Side-chain swaps in a nanobody against a 4Fe-4S dicluster protein

The target was a 4Fe-4S dicluster domain-containing protein from Thermodesulfobacteriota, possibly one domain of a longer chain.

Target sequence: MYTRIYYFRFPKDTSDQPVIYHVIKKHDVEVNILRADILPQREGVMILELRGTKVNVKHALSYLEGLGVSIERLATRVRRDDERCFQCGACTGVCPVASLSIRREDMRVLFDPDKCTGCGQCVLICPVRAMEMSLGREWFDPEGSRTPSISR

Starting nanobody: QVQLVESGGGLVQAGGSLRLSCAASGLTVSDYALGWFRQAPGKEREFVAAIKKNGGTEYADSVKGRFTISRDNSKNTQYLQMNSLKPEDTAVYYCAADLVNLLNHDDDYDYWGQGTQVTVSS

A model of the two together, with the target as the first chain:
């Protein structure tokens, strides 16, 4: 089974279409919605976990790309600077999905970017700023969020 | 059946040039992002260059300024022009096609060629 988490930016013209229905039904892909910010007449944002054969997942992505959807792998956009990290574990307390966890044998903080859902809480809490997210500013910040949304 | 066939490899002296070709059948190259990877003996396969569906290009830092990726949709073929070749460019070069513009990781590519050897002598 091929499972990957993608970040999607939907043009405003696609926000009224049943794209999730088409992904599931036409391409035989399981979809788990991890985050969605969808409003009429605005660019939409989703983080979706897709599960299926690699062929089916890739065809579903091609369908979405054909509608003008921008697609990125979430895991390639989240990083930890291991030289800065001093293993304090603060990030494990805010990570909702155990992408950051403690290995009890040596009390080191493990980071699995493939589990990351892109919430950004680890970036905010890290006292040495070892956690980085390289996504677009808009992904993070409709105005009214206290979360910095700076992409480098 | 999709098939990618590389050609144009061979032996060349340092400072020389080669042009690799990748002819496609069973797919239309304009519908794909296209890429080149290389693998030297004892090393992992590494990204070299990619061209997006819209024509945008990306290069590995080690080849930037020396290599140029292009495509000719009328011949259903992509190319890698390699100039100022160095001995460290010696590798098997693979062309690849990605249905989606994800680009820099070999897991993202759907179809692969068989590879063509490039050897740069000093």
């Amino acid at each position: 089974m091929y499972t990957r988490i993608y970040y999607f930016r939907f043009p405003k013209d696609t926000s009224d279409q049943p794209v999730i229905y088409h992904v599931i039904k036409k391409h035989d892909v399981e979809v788990n919605i991890l985050r969605a910010d969808i409003l009429p007449q605005r660019e939409g944002v989703m983080i979706l976990e897709l599960r299926g054969t690699k062929v089916n997942v890739k065809h579903a992505l091609s369908y979405l790309e054909g509608l003008g959807v921008s697609i990125e792998r979430l895991a390639t956009r989240v990083r930890r600077d291991d030289e800065r990290c001093f293993q304090c574990g603060a990030c494990t307390g805010v990570c909702p999905v155990a992408s950051l966890s403690i290995r009890r044998e040596d009390m080191r903080v493990l980071f699995d970017p493939d589990k990351c859902t892109g919430c950004g809480q680890c970036v905010l809490i890290c006292p040495v700023r070892a956690m980085e997210m390289s996504l677009g500013r808009e992904w993070f910040d409709p105005e009214g969020s206290r979360t910095p949304s700076i992409s480098r | 059946q999709v098939q990618l066939v590389e050609s144009g490899g061979g032996l060349v002296q340092a400072g020389g040039s080669l042009r690799l070709s990748c002819a496609a059948s069973g797919l239309t190259v304009s519908d794909y992002a296209l890429g080149w990877f290389r693998q030297a003996p004892g090393k992992e396969r590494e990204f070299v260059a990619a061209i997006k569906k819209n024509g945008g290009t990306e290069y590995a830092d080690s080849v930037k300024g020396r290599f140029t990726i292009s495509r000719d949709n009328s011949k259903n073929t992509q190319y890698l022009q390699m100039n100022s070749l160095k001995p460290e460019d010696t590798a098997v070069y693979y062309c690849a096609a990605d249905l989606v513009n994800l680009l820099n990781h070999d897991d993202d590519y759907d179809y692969w060629g068989q590879g063509t050897q490039v050897t740069v002598s000093s």

The site spanned helices (target K54, K58, L61, S62, E65, A75, T76) and strands (target Y2, R4, Y6, I71, E72, R73). The nanobody met it mainly through CDR3, with help from CDR2. Numbering is sequential along each chain and follows no antibody scheme.

All structures and binding effects here are model predictions, not experimental findings. Each round swapped binder residues in the reference, meaning the best design so far, and compared the variant with it.

Round 1. D107R reversed a CDR3 charge that had formed a salt bridge with target R4 and hydrogen bonds with target Y2 and, through the backbone, K54. All told, the variant was predicted to bind about as well as the reference, which stayed. The arginine traded those contacts for a salt bridge with target D114, which may have compensated.

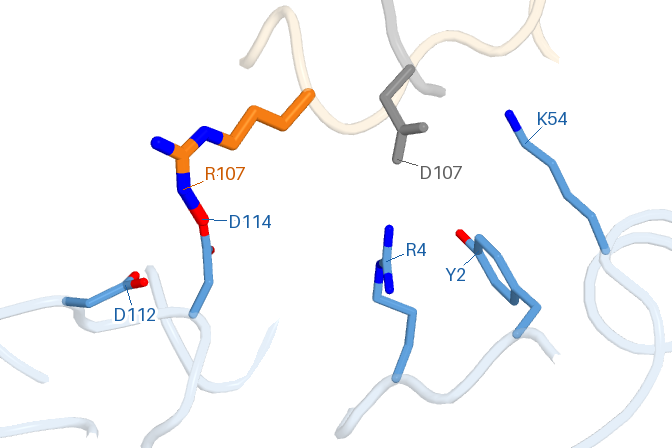
D107R, with the old side chain in gray, the new one in orange, and target Y2, R4, K54 and D114 in blue. Each close-up shows one of several predicted models, with close polar atoms joined by dashes; a bond that most other predictions lack is treated as absent in the text.

Round 2. L99P/L102T replaced two CDR3 leucines, the first lying against target K58 and S62, the second against Y6 and I71. When assessed computationally, this variant underperformed the reference. It had no reliable pose. Proline may have strained the loop, or threonine may have covered too little hydrophobic surface.

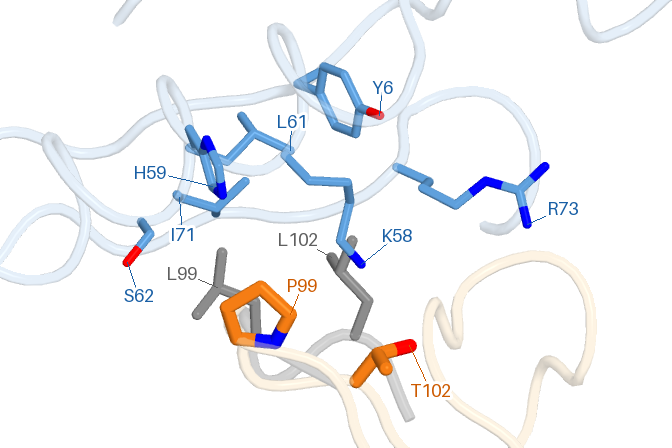
L99P/L102T laid onto the earlier pose, near target Y6, K58, S62 and I71.

Round 3. K53L replaced the CDR2 lysine that formed a salt bridge with target E65. Predicted binding after the swap was far weaker. The nanobody could not be placed with confidence, suggesting that this charge pair, which leucine cannot form, helped anchor it.

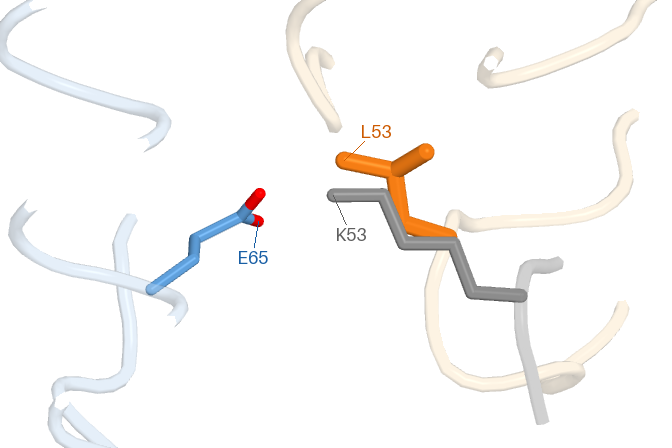
K53L beside target E65.

Round 4. D107H/D108P/Y109H rewrote three consecutive CDR3 residues. The aspartates had paired with target R4 and R73, respectively, and the stretch made backbone hydrogen bonds to target K54 and K58. The model suggested that these swaps would probably compromise binding. No dependable pose emerged, and the lost charges could not be separated from any effect of proline on the backbone.

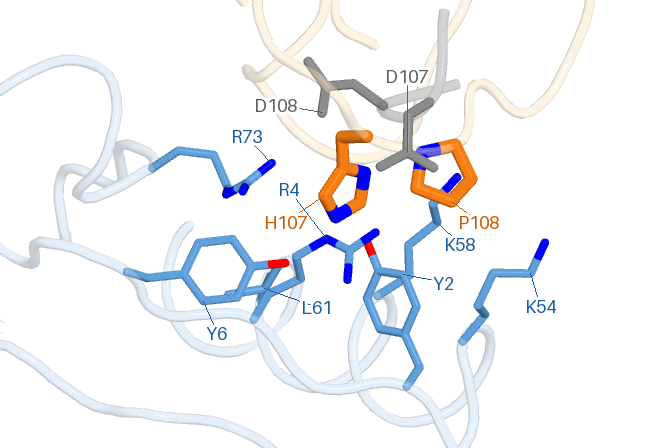
D107H and D108P among target R4, K54, K58 and R73.

Round 5. N54D/L99I/H105Y altered a CDR2 asparagine with no lasting target contact, the leucine against target K58 and S62, and a CDR3 histidine that only grazed target R73. The predicted outcome for target engagement was an improvement, and this became the reference. Binder D54 still made no steady contact and I99 kept the same partners, while Y105 settled against target R73 and T76. An aromatic ring against arginine was a plausible source of the gain, though no swap was tested alone.

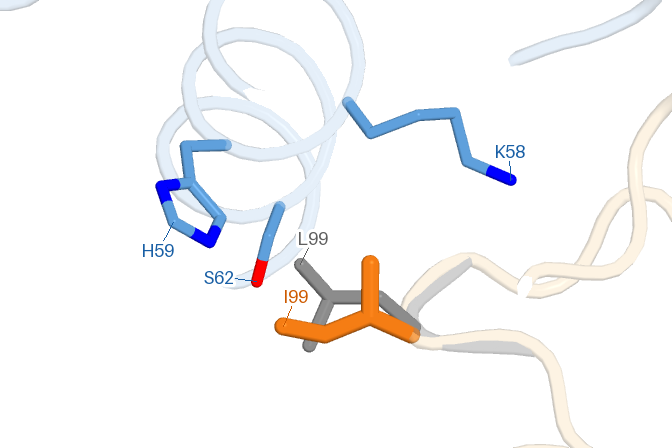
L99I beside target K58, H59 and S62.

Round 6. K52R/I99L/L102F changed a CDR2 lysine without steady contacts, the isoleucine on target K58 and S62, and the leucine now touching target Y6, I71 and E72. The prediction was a loss of affinity. Binder R52 found no regular partner, L99 added target H59 and F102 added target L61, but binder D107 lost its backbone bond to target K54. The added bulk may have nudged the loop out of place.

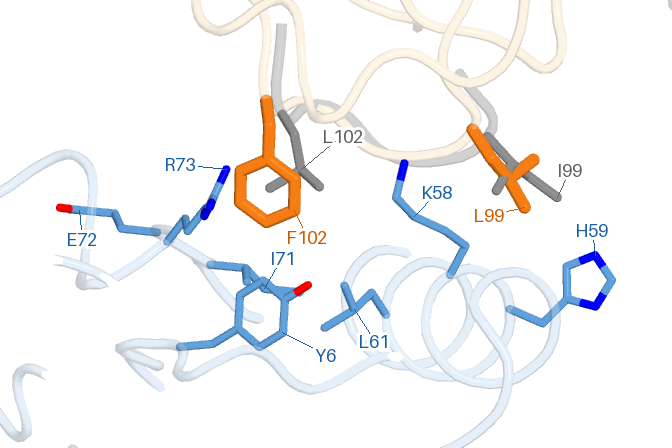
I99L and L102F near target Y6, K58, H59, L61 and I71.

Round 7. L102E put an acid in place of the leucine on target Y6, I71 and E72. Overall, the variant was predicted to bind more weakly. The glutamate made a backbone hydrogen bond to target E65 but brought two negative charges together, probably an unfavorable arrangement. The pose shifted, and although binder L103, D106 and D108 gained contacts, Y105 left target R73 and T76, and D107 lost its bridge to target R4.

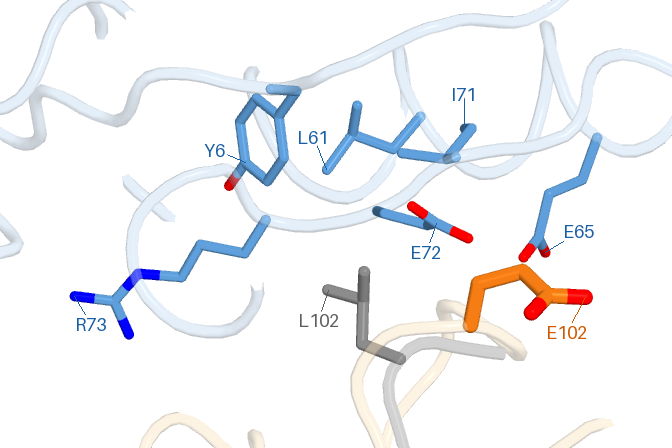
L102E near target Y6, E65, I71 and E72.

Round 8. Y105W enlarged the ring resting on target R73 and T76. In the modelled comparison, it performed much like the reference and was not kept. Tryptophan also reached target A75, so this spot apparently had room for a larger ring without rewarding it.

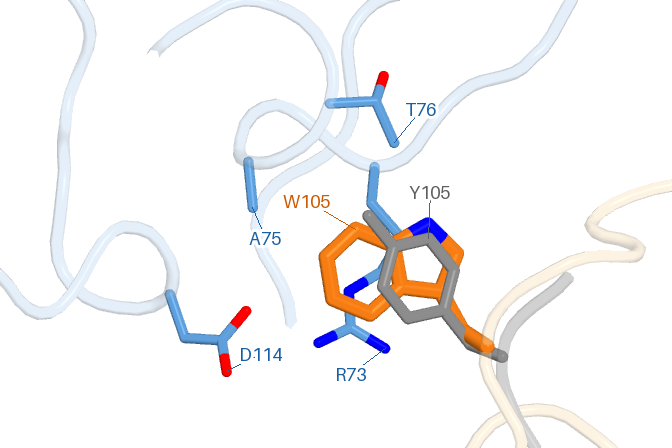
Y105W against target R73, A75 and T76.

Round 9. L102Y replaced the leucine on target Y6, I71 and E72 with a polar aromatic. Computed binding was weaker. Tyrosine touched target L61 and I71 and made a backbone bond to E65, but left Y6 and E72. Binder D106 and D108 gained salt bridges, while Y105 lost target R73 and D107 lost target R4 and K54. The ring seemed to fit only by rearranging the loop's other contacts.

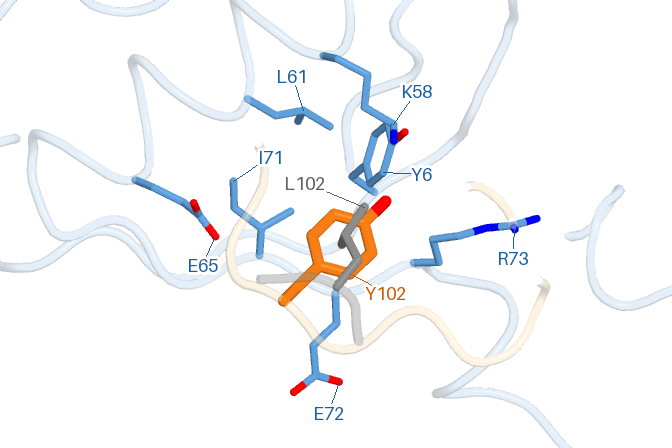
L102Y among target Y6, L61, E65 and I71.

Round 10. D98N neutralized a CDR3 aspartate that formed a salt bridge with target K58. This swap was expected to improve binding, and the variant became the reference. Asparagine held the same lysine through a hydrogen bond. Since binder D110 also paired with it, a second acid may have been unnecessary, and a neutral amide costs less to withdraw from water.

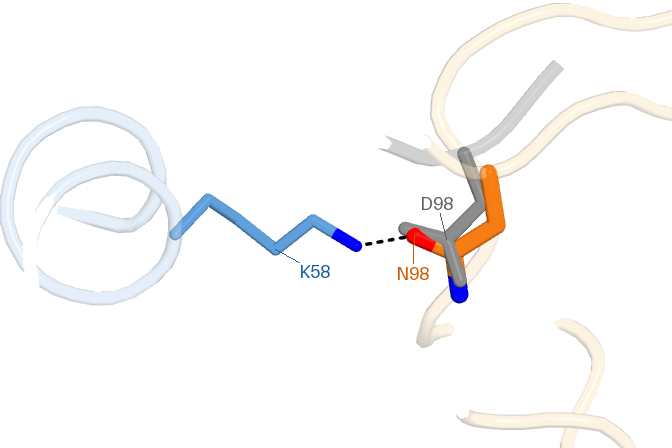
D98N beside target K58.

Round 11. V100I/Y105H/D110T changed the CDR3 valine on target L61, S62 and E65, the ring on target R73 and T76, and the remaining acid paired with target K58. The computed outcome was a large loss. With no trustworthy pose, crowding at position 100, poorer ring packing and the missing salt bridge all remained possible causes.

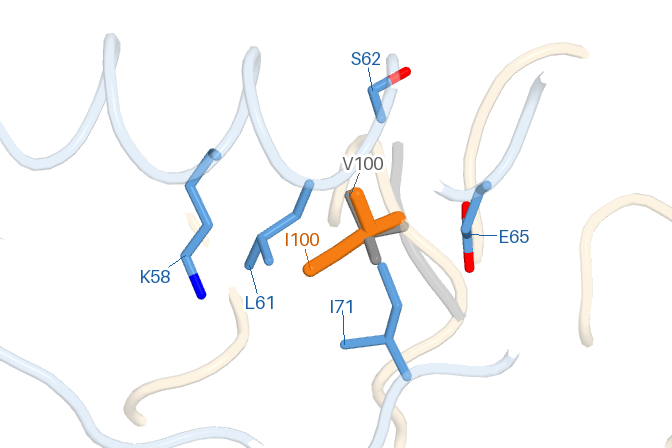
V100I near target L61, S62 and E65.

Round 12. V100Y/L102I altered the valine on target L61, S62 and E65 and the leucine on target Y6, I71 and E72. A steep drop in affinity was predicted, and the binding position became uncertain. Tyrosine may have been too large for the helix face, or isoleucine may have branched too close to the backbone.

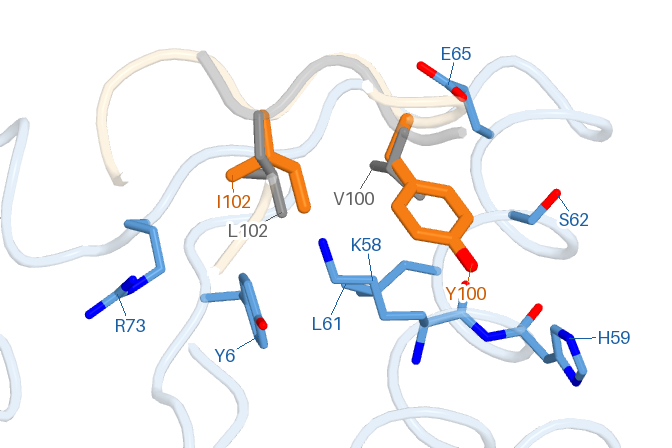
V100Y/L102I near target Y6, L61, S62 and E65.

Round 13. N101K/D108Q replaced a CDR3 asparagine that lay against target E65 and bonded to it through the backbone, and the aspartate contacting target Y2, K58 and R73. Taken together, the swaps were predicted to weaken binding greatly. No convincing pose was found. Losing the salt bridge to target R73 could have contributed, as could the longer side chain at 101.

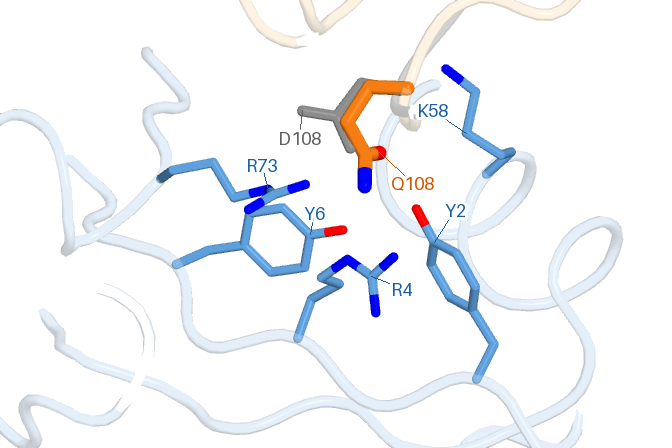
D108Q laid onto the earlier pose, near target Y2, K58 and R73.

Round 14. N104Y/Y105F changed a CDR3 asparagine that merely brushed target T76 and removed the hydroxyl from the ring on target R73 and T76. Assessed by the model, the variant outperformed the reference and replaced it. Binder Y104 remained marginal, while F105 added target A75. A less polar ring may have suited this patch, but tryptophan had reached A75 without benefit, and Y104 could have contributed.

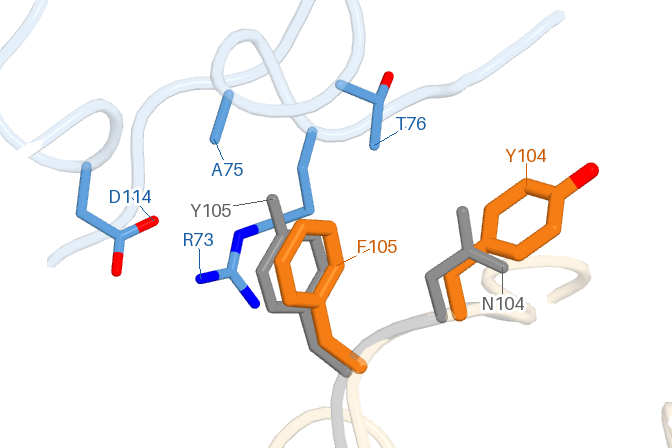
N104Y/Y105F near target R73, A75 and T76.

Round 15. K53M/L102F/D108G replaced the lysine paired with target E65, the leucine on target Y6, I71 and E72, and the aspartate holding target R73 and K58. Modelled binding afterwards was far weaker, with no settled pose. Removing two salt bridges while enlarging a packed side chain offered several possible explanations.

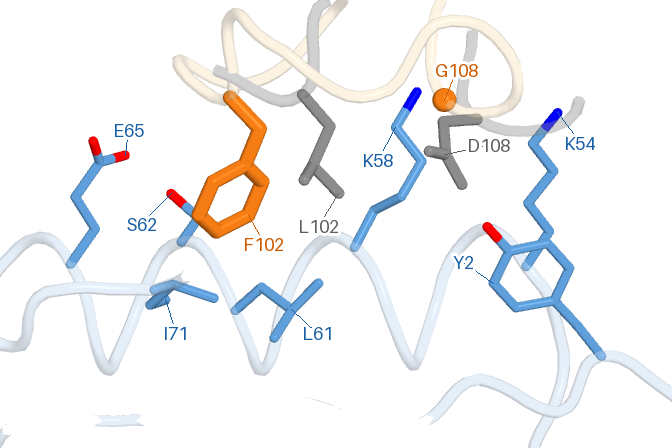
L102F and D108G near target K58, L61, E65 and I71.

Round 16. I99V/N101K shortened the isoleucine on target K58 and replaced the asparagine against target E65. By prediction, binding would probably be impaired. Both new residues kept the same contacts, which therefore did not explain the loss. Notably, the lysine formed no salt bridge with target E65 despite lying beside it.

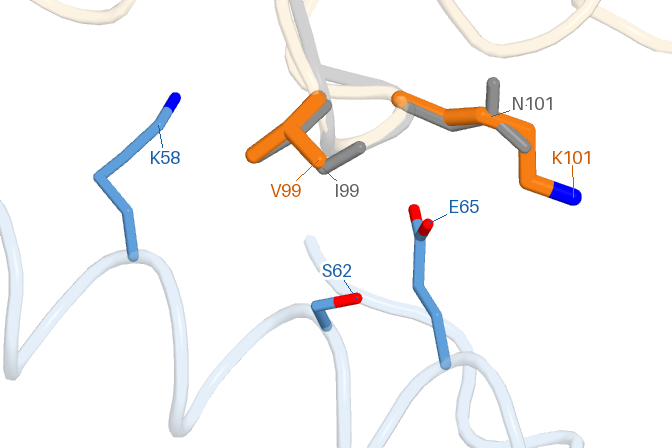
I99V/N101K beside target K58, S62 and E65.

Round 17. L102F, on its own, replaced the leucine on target Y6, I71 and E72. The predicted result for engagement was a large loss. Phenylalanine kept those partners and added target L61, while binder V100 lost target S62. That small change hardly explained the size of the drop, though the ring may have fitted less well than leucine.

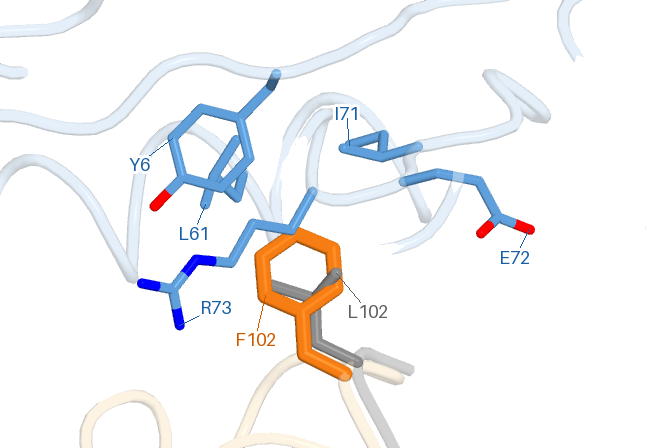
L102F among target Y6, L61, I71 and E72.

The best design came from round 14 and carried N54D/D98N/L99I/N104Y/H105F. It was predicted to bind far better than the start, with moderate confidence in its interface.

Final nanobody: QVQLVESGGGLVQAGGSLRLSCAASGLTVSDYALGWFRQAPGKEREFVAAIKKDGGTEYADSVKGRFTISRDNSKNTQYLQMNSLKPEDTAVYYCAANIVNLLYFDDDYDYWGQGTQVTVSS

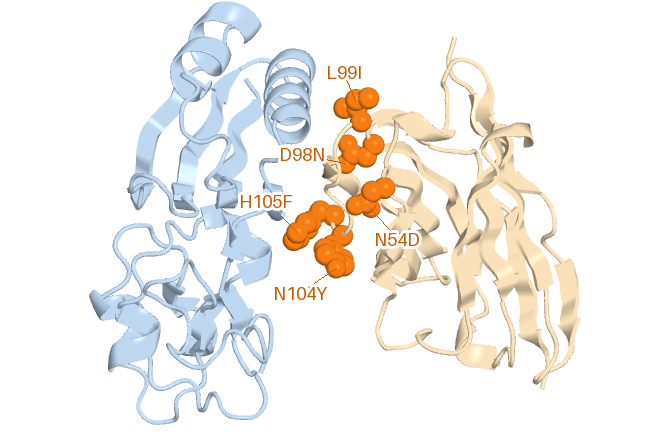
The final complex, with the target pale blue, the binder pale orange and side chains that differ from the start as orange spheres.

For this target, the predictions favored a compact aliphatic core in CDR3: binder I99 on target K58, V100 on target L61 and S62, and especially L102 on target Y6, I71 and E72. They also favored an aromatic ring at binder 105 over target R73, A75 and T76, with phenylalanine in the best design.

Around that core, they favored binder K53 and N101 facing target E65, and neutral N98 hydrogen-bonded to target K58. Binder D108 and D110 held target R73 and K58, respectively, although they were only ever changed alongside other residues. Position 107 tolerated either aspartate or arginine.

The predictions argued against an acid or aromatic ring at binder 102, against losing the charge at binder 53, and, less clearly, against proline in CDR3. Extra contacts alone did not reliably improve predicted binding.